Target, an Activator of Hsp90 ATPase homologue 1/2-like C-terminal domain-containing protein from Alphaproteobacteria (possibly one domain of it): MLARTEKMADDELVIERVFDAPVALVWRIWSDPEHLKRWFGPADFTCPVFELDFREGGTYRAMIHADKYGDSWFGGTFAQIRPNEKIVMSFAWEEGSGETHDTTITVTFAEKDGRTVQRFRQAPFPDVESRDSHYDGWSECLDKGLAYGERLAGEA

Starting design, a 76-residue minibinder: SQDEAVERIRRGVEASGPNLDQVKELMRDVFFGNKQINQELARRGASKEEVRRAKEFALKVLAMLREYRDRLRAAQ

Here is the predicted structure of the unmutated complex.
């Protein structure tokens, strides 16, 4: 309770996951569009499109799909890429797919004892309600990424 | 008013007693259903204020649904 309050301001979203997998593998599921298409999106969504120019200054554009809701497009630009350590990218829904307010996503990775601590941060949201409306979707998405990454590690 | 409409929706949700999966689906309906509303508003040339109120209403409904879901989780 206290630690959660200290970690998350009203305009920011922070979600951590611990992978039983080495950091190079976790990095790969974020840096390869064929992997991203396998796990990205909330529960029961698919990700048929993930166009990715994975370099500083490069762009990405992706689409998640569920039959009931149709196509939801989003994208942005990479501000920083430090291999196996950090990704900084902008994020916005495209017009007609959701809130178009630009935010910044920062994903950091730290390997300890053969496991990877992934920290996902997104900010600034215009208010707490907007932040909270995204929390559950990202939480589900990152659960899928965790399961996918650990399954991939088990296959190696 | 929006608050009155949200209250009516809350009472309907409580009366129907949806399970966790059903509440999650309702939350997705509101979150992604705003896409359809925005597309319709854009098609008919809605004012910035109309768009803002539609987004505001959706966020209030989501906040109510999130509170209900949290109560269900606490009861498990």
């Amino acid at each position: 309770m206290l630690a959660r309050t200290e970690k998350m301001a009203d305009d920011e979203l922070v979600i951590e996951r611990v992978f039983d997998a080495p950091v190079a593998l976790v990095w790969r599921i974020w840096s390869d569009p064929e992997h991203l298409k396998r796990w990205f999106g909330p529960a029961d969504f698919t990700c048929p499109v993930f166009e990715l120019d994975f370099r500083e200054g490069g762009t990405y554009r992706a689409m998640i799909h569920a039959d009931k809701y149709g196509d939801s497009w989003f994208g942005g630009t990479f501000a920083q890429i430090r291999p196996n350590e950090k990704i900084v990218m902008s994020f916005a829904w495209e017009e007609g797919s959701g809130e178009t307010h630009d935010t910044t996503i920062t994903v950091t990775f730290a390997e300890k004892d053969g496991r990877t601590v992934q920290r996902f941060r997104q900010a600034p949201f215009p208010d707490v309600e907007s932040r909270d409306s995204h929390y559950d979707g990202w939480s589900e998405c990152l659960d899928k990424g965790l399961a996918y990454g650990e399954r991939l590690a088990g296959e190696a | 008013s929006q608050d009155e409409a949200v209250e009516r929706i809350r009472r309907g949700v409580e009366a129907s007693g949806p399970n966790l999966d059903q509440v999650k689906e309702l939350m997705r309906d509101v979150f992604f259903g705003n896409k359809q509303i925005n597309q319709e508003l854009a098609r008919r040339g809605a004012s910035k204020e109309e768009v803002r109120r539609a987004k505001e209403f959706a966020l209030k409904v989501l906040a109510m649904l999130r509170e209900y879901r949290d109560r269900l989780r606490a009861a498990q």

The site combines an aromatic and aliphatic patch (target Phe45, Ile64, Tyr69 and Trp93) with acidic loops and an acidic helix. Binder helix 2 lays Phe31 and Phe32 against the patch, while helix 3 meets the target helix bearing Glu129, Asp132 and Asp136.

All structures and effects reported here are predictions of a structural model, plausible but not experimentally verified. Each mutant alters the reference, meaning the best binder so far, initially the starting design.

## Mutant 1

Lys35→Leu in helix 2 and Val51→Arg in helix 3 are together predicted to strengthen binding, and both enter the reference. Lys35 hydrogen-bonds to the backbone of target Asp71 and touches Gly96 and Ser97, whereas leucine rests against target Trp93 and Glu95. A nonpolar side chain plausibly suits the tryptophan ring. Position 51 makes no lasting contact in either design, but its share is not isolated.

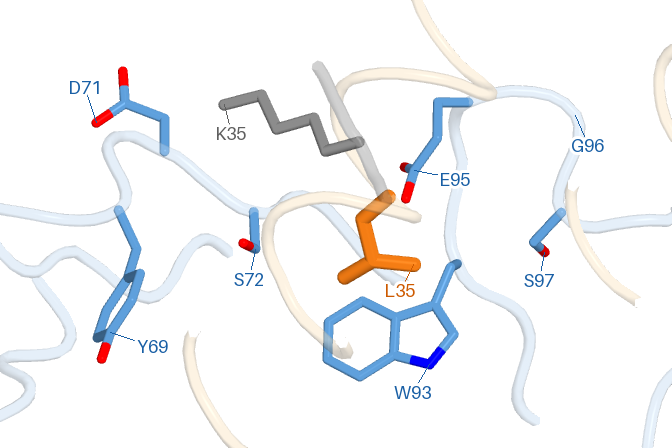
Lys35→Leu near target Asp71, Trp93 and Glu95, with the old side chain gray, the new one orange and target residues blue. Throughout, dashed lines are the polar contacts of just the one model drawn; the discussion ignores those that don't recur across predictions.

## Mutant 2

With Arg66→His and Arg69→His in helix 3, computed binding goes down. The arginines form salt bridges with target Asp132 and Asp136, respectively. His66 still touches Asp132, but both bridges disappear. Histidine is shorter and mostly neutral, so it probably complements this acidic helix less well. The reference is unchanged.

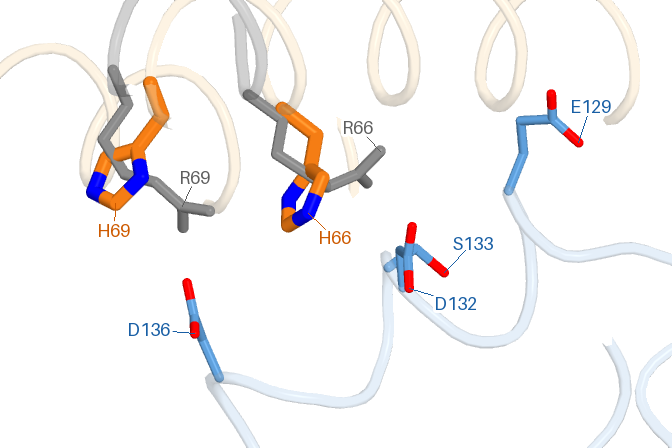
Arg66→His and Arg69→His beside target Glu129, Asp132, Ser133 and Asp136.

## Mutant 3

Arg73→Met, near the end of helix 3, leaves predicted binding about the same and is not kept. Neither side chain stays in contact with the target, which suggests that this charge contributes little.

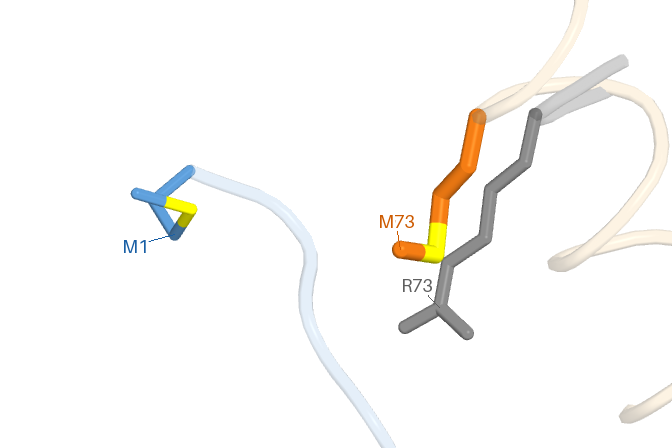
Arg73→Met, shown with target Met1.

## Mutant 4

The mutant carrying Phe31→His and Asn38→Ile in helix 2 is expected to be a weaker binder and is set aside. Phe31 nestles against target Trp93, Ser133 and His134. Histidine keeps the His134 contact and hydrogen-bonds to Ser133 but loses Trp93, while Ile38 sits closer against target Glu95. The lost aromatic packing may be responsible, although binder Arg69 also loses its bridge to target Asp136.

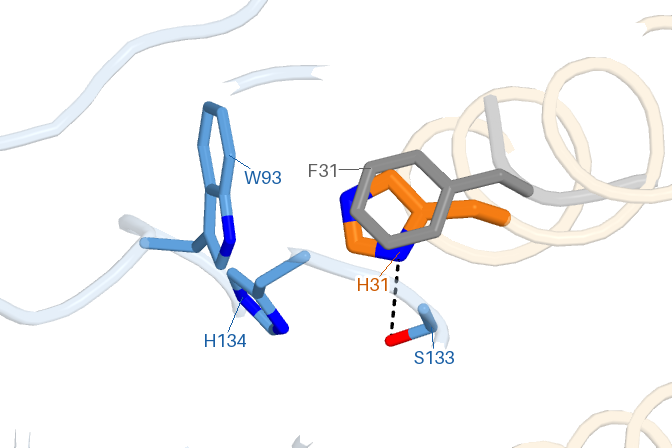
Phe31→His among target Trp93, Ser133 and His134.

## Mutant 5

Asp29→Glu and Phe31→Asn in helix 2 are predicted to weaken binding greatly, and neither is retained. In the reference, Asp29 pairs with target Lys68 and hydrogen-bonds to target Tyr69. The mutant cannot be placed reliably, so its contacts are unknown. Replacing the ring beside target Trp93 with a small polar amide is a plausible cause, but the longer acid may contribute.

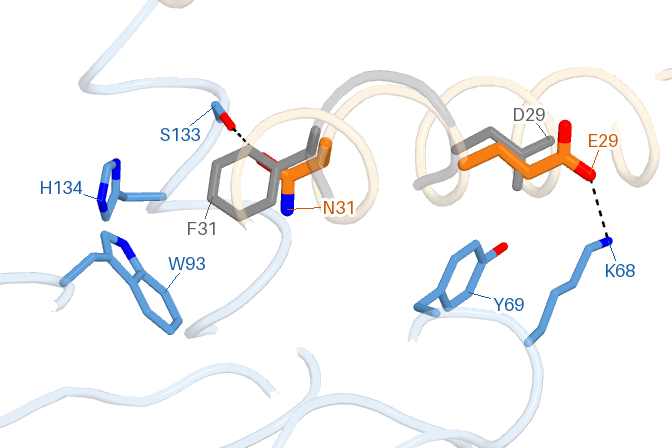
Asp29→Glu and Phe31→Asn with target Lys68, Tyr69, Trp93 and His134.

## Mutant 6

With Arg28→Leu alone, in helix 2, computed binding goes up, and this mutant becomes the reference. Arginine hydrogen-bonds to the backbone of target Ala43, bridges to target Glu140 and lies against target Tyr69. Leucine keeps only the Tyr69 contact. The polar interactions therefore seem dispensable in this background, although the contacts do not explain the gain.

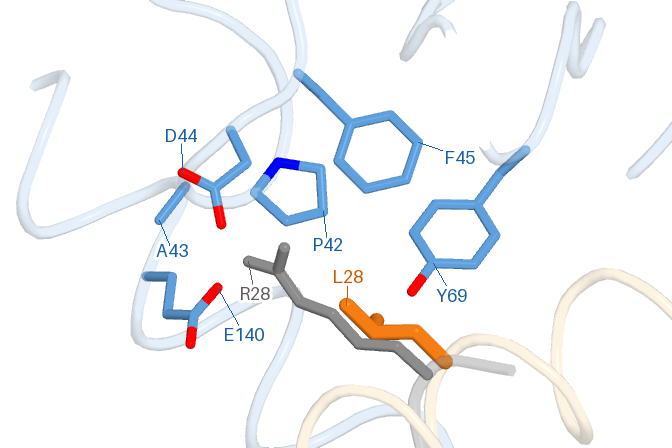
Arg28→Leu near target Ala43, Tyr69 and Glu140.

## Mutant 7

After Phe31→Met and Gln36→Val in helix 2, predicted binding is much weaker, so the reference stands. No dependable binding geometry emerges. The mutations remove both the ring that meets target Trp93 and the amide that hydrogen-bonds to the backbone of target Tyr69. Either loss could matter, as could valine's low helix propensity.

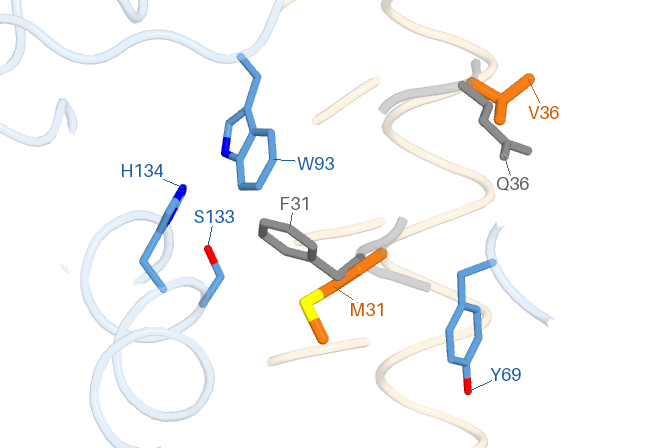
Phe31→Met and Gln36→Val, overlaid on the reference pose, with target Tyr69, Trp93, Ser133 and His134.

## Mutant 8

Combining Leu28→Arg in helix 2 with Lys55→Gly in helix 3 sends computed binding sharply down, and the pair is dropped. Arg28 recovers its links to target Ala43 and Glu140 and also pairs with Asp44. Gly55 gives up the lysine's salt bridges to target Glu95 and Glu99. Losing that hold on the acidic loop, and perhaps loosening the helix, may add to the cost of reversing Arg28→Leu.

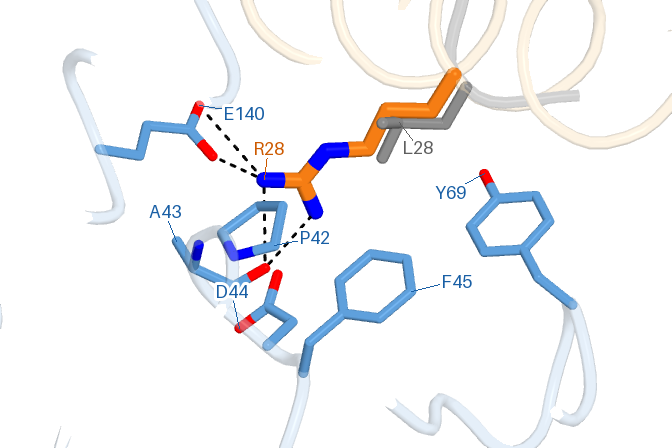
Leu28→Arg near target Ala43, Asp44, Tyr69 and Glu140.

## Mutant 9

Phe31→Gly in helix 2 and Leu62→Val in helix 3 are predicted to weaken binding and are not adopted. Glycine abandons target Trp93, Ser133 and His134. Position 62 moves from grazing target Ser133 to resting on Glu129, and binder Lys48 gains a bridge to target Glu99. These additions apparently fail to offset the missing ring and other losses, including the bridge from binder Arg69 to target Asp136.

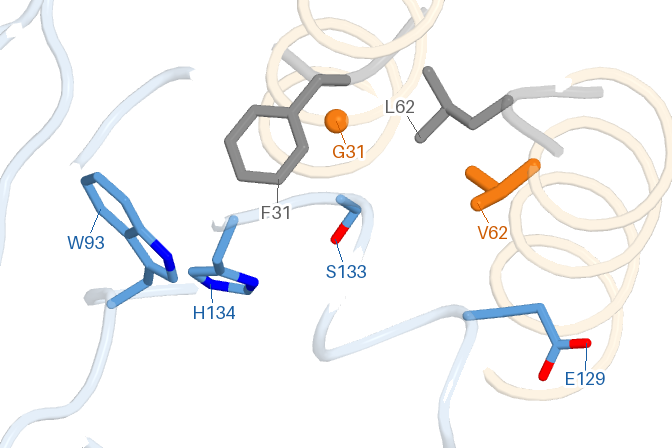
Phe31→Gly and Leu62→Val with target Trp93, Glu129, Ser133 and His134.

## Mutant 10

With Leu28→Arg and Gln39→Leu in helix 2 and Arg69→Glu in helix 3, computed binding is essentially unchanged, and the reference stays. Arg28 regains target Ala43 and Glu140, Leu39 keeps target Glu95 but loses a hydrogen bond to the Glu94 backbone, and Glu69 loses the bridge to target Asp136. Gains and losses may cancel, but a positive charge at 69 appears nonessential here.

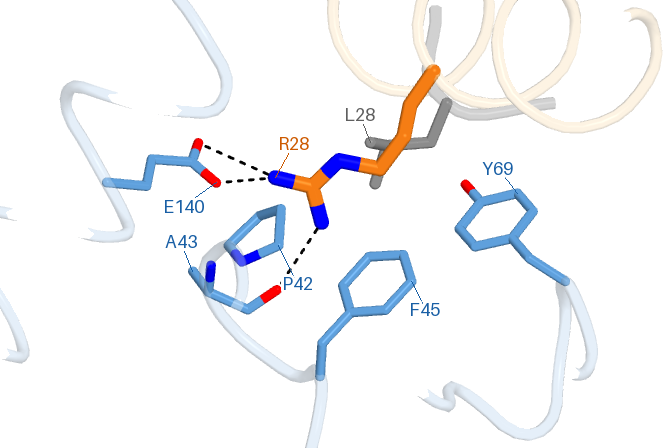
Leu28→Arg beside target Ala43, Phe45, Tyr69 and Glu140.

## Mutant 11

Met27→Lys and Asn38→Gln in helix 2 give what is expected to be a stronger binder, and both are carried forward. Met27 only brushes target Asp136, whereas lysine forms a salt bridge with target Asp132. Gln38 touches target Glu95 as asparagine does. The added charge facing the acidic helix is a plausible explanation, though it is not tested alone and binder Arg66 loses its own bridge to Asp132.

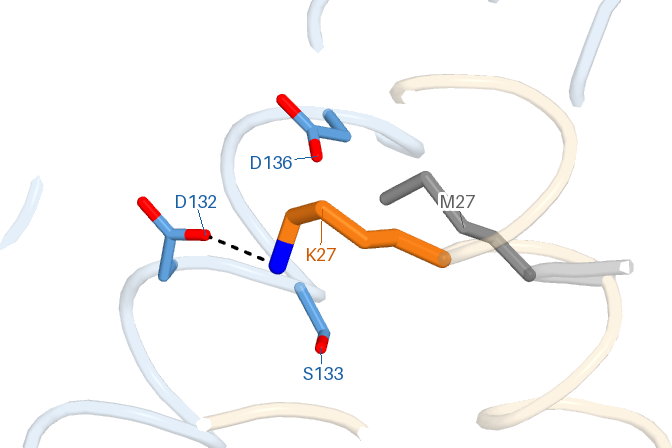
Met27→Lys near target Asp132, Ser133 and Asp136.

## Mutant 12

For Asp29→Tyr in helix 2 with Arg69→Lys in helix 3, predicted binding is weaker, leaving the reference in place. Tyr29 still lies against target Tyr69 but loses the hydrogen bond to it and the salt bridge to target Lys68. Lys69 preserves the bridge that arginine now makes to target Asp132. The contact changes point toward position 29, without proving it responsible.

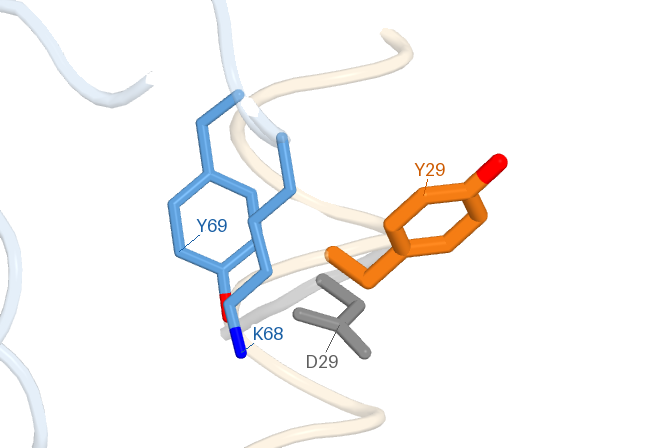
Asp29→Tyr beside target Lys68 and Tyr69.

## Mutant 13

Gln36→Pro in helix 2 and Arg51→Ile in helix 3 are predicted to weaken binding severely and are discarded. In the reference, Gln36 hydrogen-bonds to the backbones of target Tyr69 and Asp71, and Arg51 now touches target Ser97 and pairs with Glu99. The mutant's placement is uncertain, but neither new side chain can supply these polar interactions, and proline probably distorts the main binding helix.

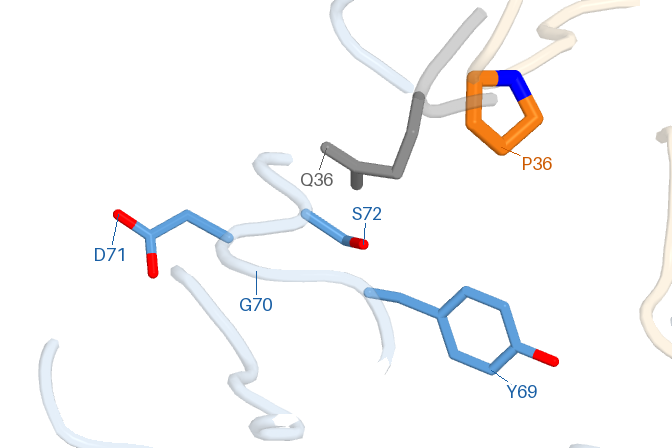
Gln36→Pro, overlaid on the reference pose, with target Tyr69, Gly70, Asp71 and Ser72.

## Mutant 14

Asp29→Gly and Gln39→His in helix 2 leave computed binding roughly level and are not carried forward. Gly29 loses target Lys68 and merely skims Tyr69, while His39 loses target Glu94 and Glu95. The contacts do not explain this tolerance. It suggests that any penalty from Asp29→Tyr owes more to bulk than to lost charge.

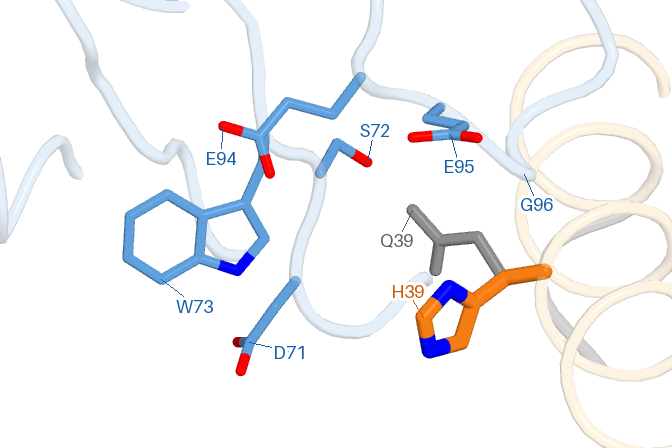
Gln39→His near target Asp71, Glu94 and Glu95.

## Mutant 15

With Phe31→Ile and Gln38→Met in helix 2 and Ala63→Ser in helix 3, computed binding goes down steeply, and none is kept. Ile31 reaches target Ser133 but neither Trp93 nor His134. Met38 stays against target Glu95, and Ser63 adds a hydrogen bond to target Glu129. The clearest losses are at 31, where a branched side chain probably cannot stand in for a flat ring.

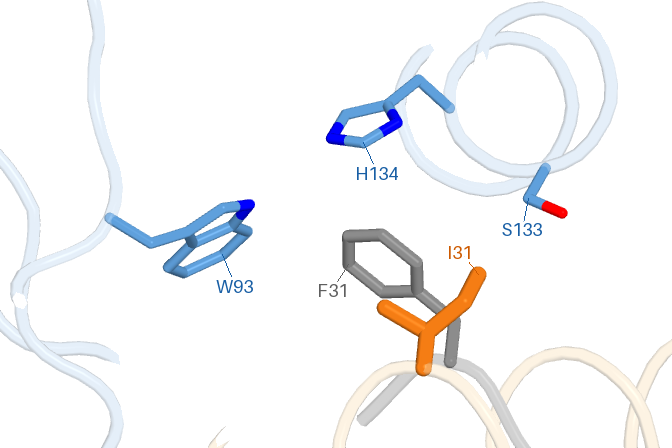
Phe31→Ile among target Trp93, Ser133 and His134.

## Mutant 16

Phe32→Ile in helix 2 and Arg51→Trp in helix 3 yield what is expected to be a far weaker binder, so the reference holds. Phe32 fits among target Pro42, Phe45, Ile64, Tyr69 and Trp93. The mutant has no trustworthy docked arrangement. Isoleucine may underfill this hydrophobic pocket, and tryptophan lacks the charge to pair with target Glu99, but the effects cannot be separated.

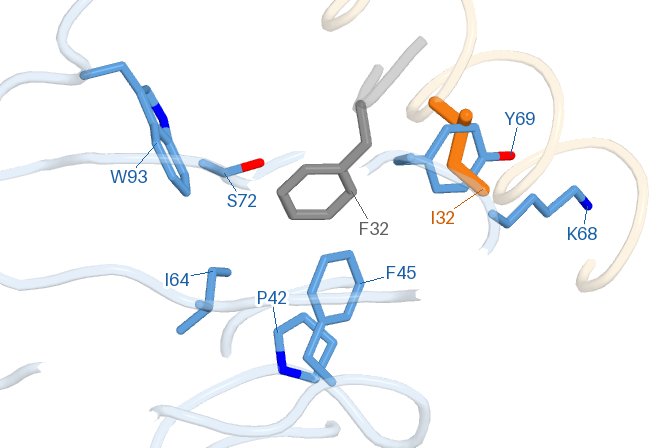
Phe32→Ile, overlaid on the reference pose, with target Phe45, Ile64, Tyr69 and Trp93.

## Mutant 17

With Arg8→Ala and Gly12→Ala in helix 1 and Leu28→Arg in helix 2, predicted binding is stronger, and all three join the reference. Leu28, by now against target Asp136, gives way to an arginine that lies along target Tyr69 and bridges to Glu140. Positions 8 and 12 have no persistent target contact, though alanine in place of glycine may steady helix 1. Since leucine is favored when position 28 changes alone, the gain cannot be assigned to arginine.

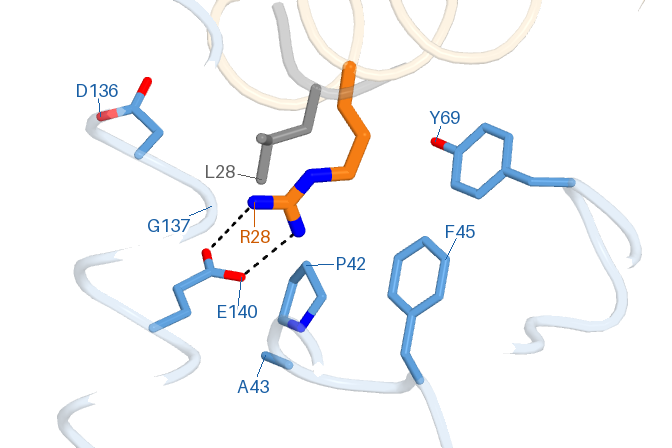
Leu28→Arg near target Tyr69, Asp136 and Glu140.

## Mutant 18

Arg51→Asn and Arg69→Ile in helix 3 are predicted to weaken binding greatly and are not retained. Asn51 loses the bridge to target Glu99 and only grazes Gly96 and Ser97, while Ile69 loses target Asp132. Binder Lys24 and Lys27 also lose their bridges to target Glu140 and Asp132. Reduced charge complementarity across the site is a likely cause.

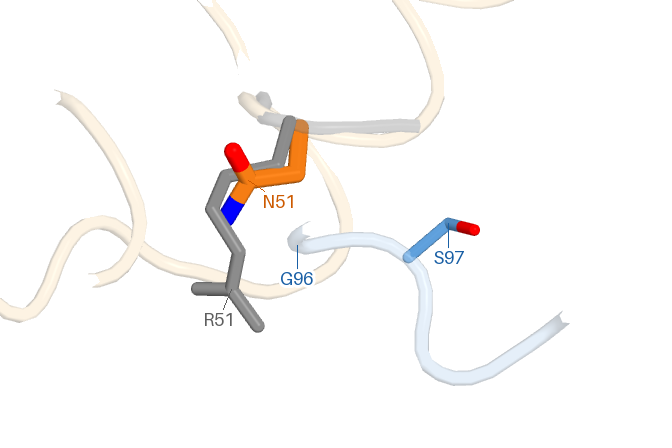
Arg51→Asn near target Gly96 and Ser97, with the reference binder overlaid on the mutant's pose.

## Final design and target preferences

The best design overall is mutant 17: SQDEAVEAIRRAVEASGPNLDQVKELKRDVFFGNLQIQQELARRGASKEERRRAKEFALKVLAMLREYRDRLRAAQ

It differs from the start by Arg8→Ala, Gly12→Ala, Met27→Lys, Lys35→Leu, Asn38→Gln and Val51→Arg. Its predicted binding is much stronger than that of the starting design, and its interface is modelled with confidence.

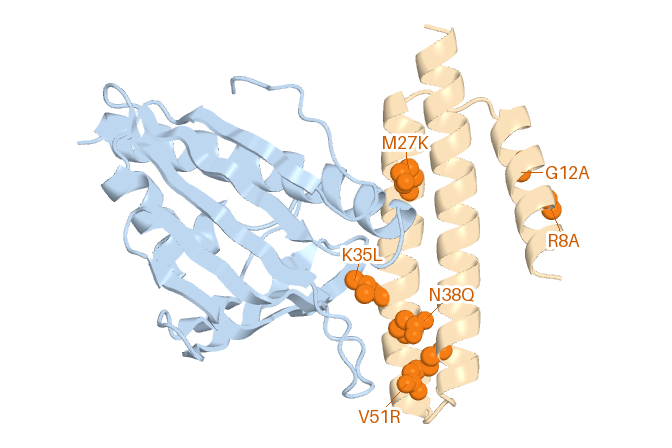
The final complex, with the target pale blue, the binder pale orange and side chains that differ from the start as orange spheres.

The predictions favor a nonpolar center on binder helix 2. Phe31 meets target Trp93, Ser133 and His134, Phe32 occupies the pocket lined by target Phe45, Ile64 and Tyr69, and Leu35 adds cover for Trp93. Every mutant replacing either phenylalanine has weaker predicted binding, although each carries other mutations. Nearby, binder Gln36 offers an amide to the target backbone, and Gln38 rests on target Glu95.

Around this center, the predictions favor long, positive side chains facing the target's acids. Binder Arg51 and Lys55 pair with target Glu99 and Glu95 in the loop, while binder Lys24, Lys27, Arg66 and Arg69 engage the acidic helix. Binder position 28 accepts leucine or arginine depending on background, and positions 29, 39, 69 and 73 tolerate some substitutions. The changes to avoid, on these predictions, are removing either phenyl ring, placing proline in helix 2, and stripping positive charge from 51, from 55, or from 66 and 69 together.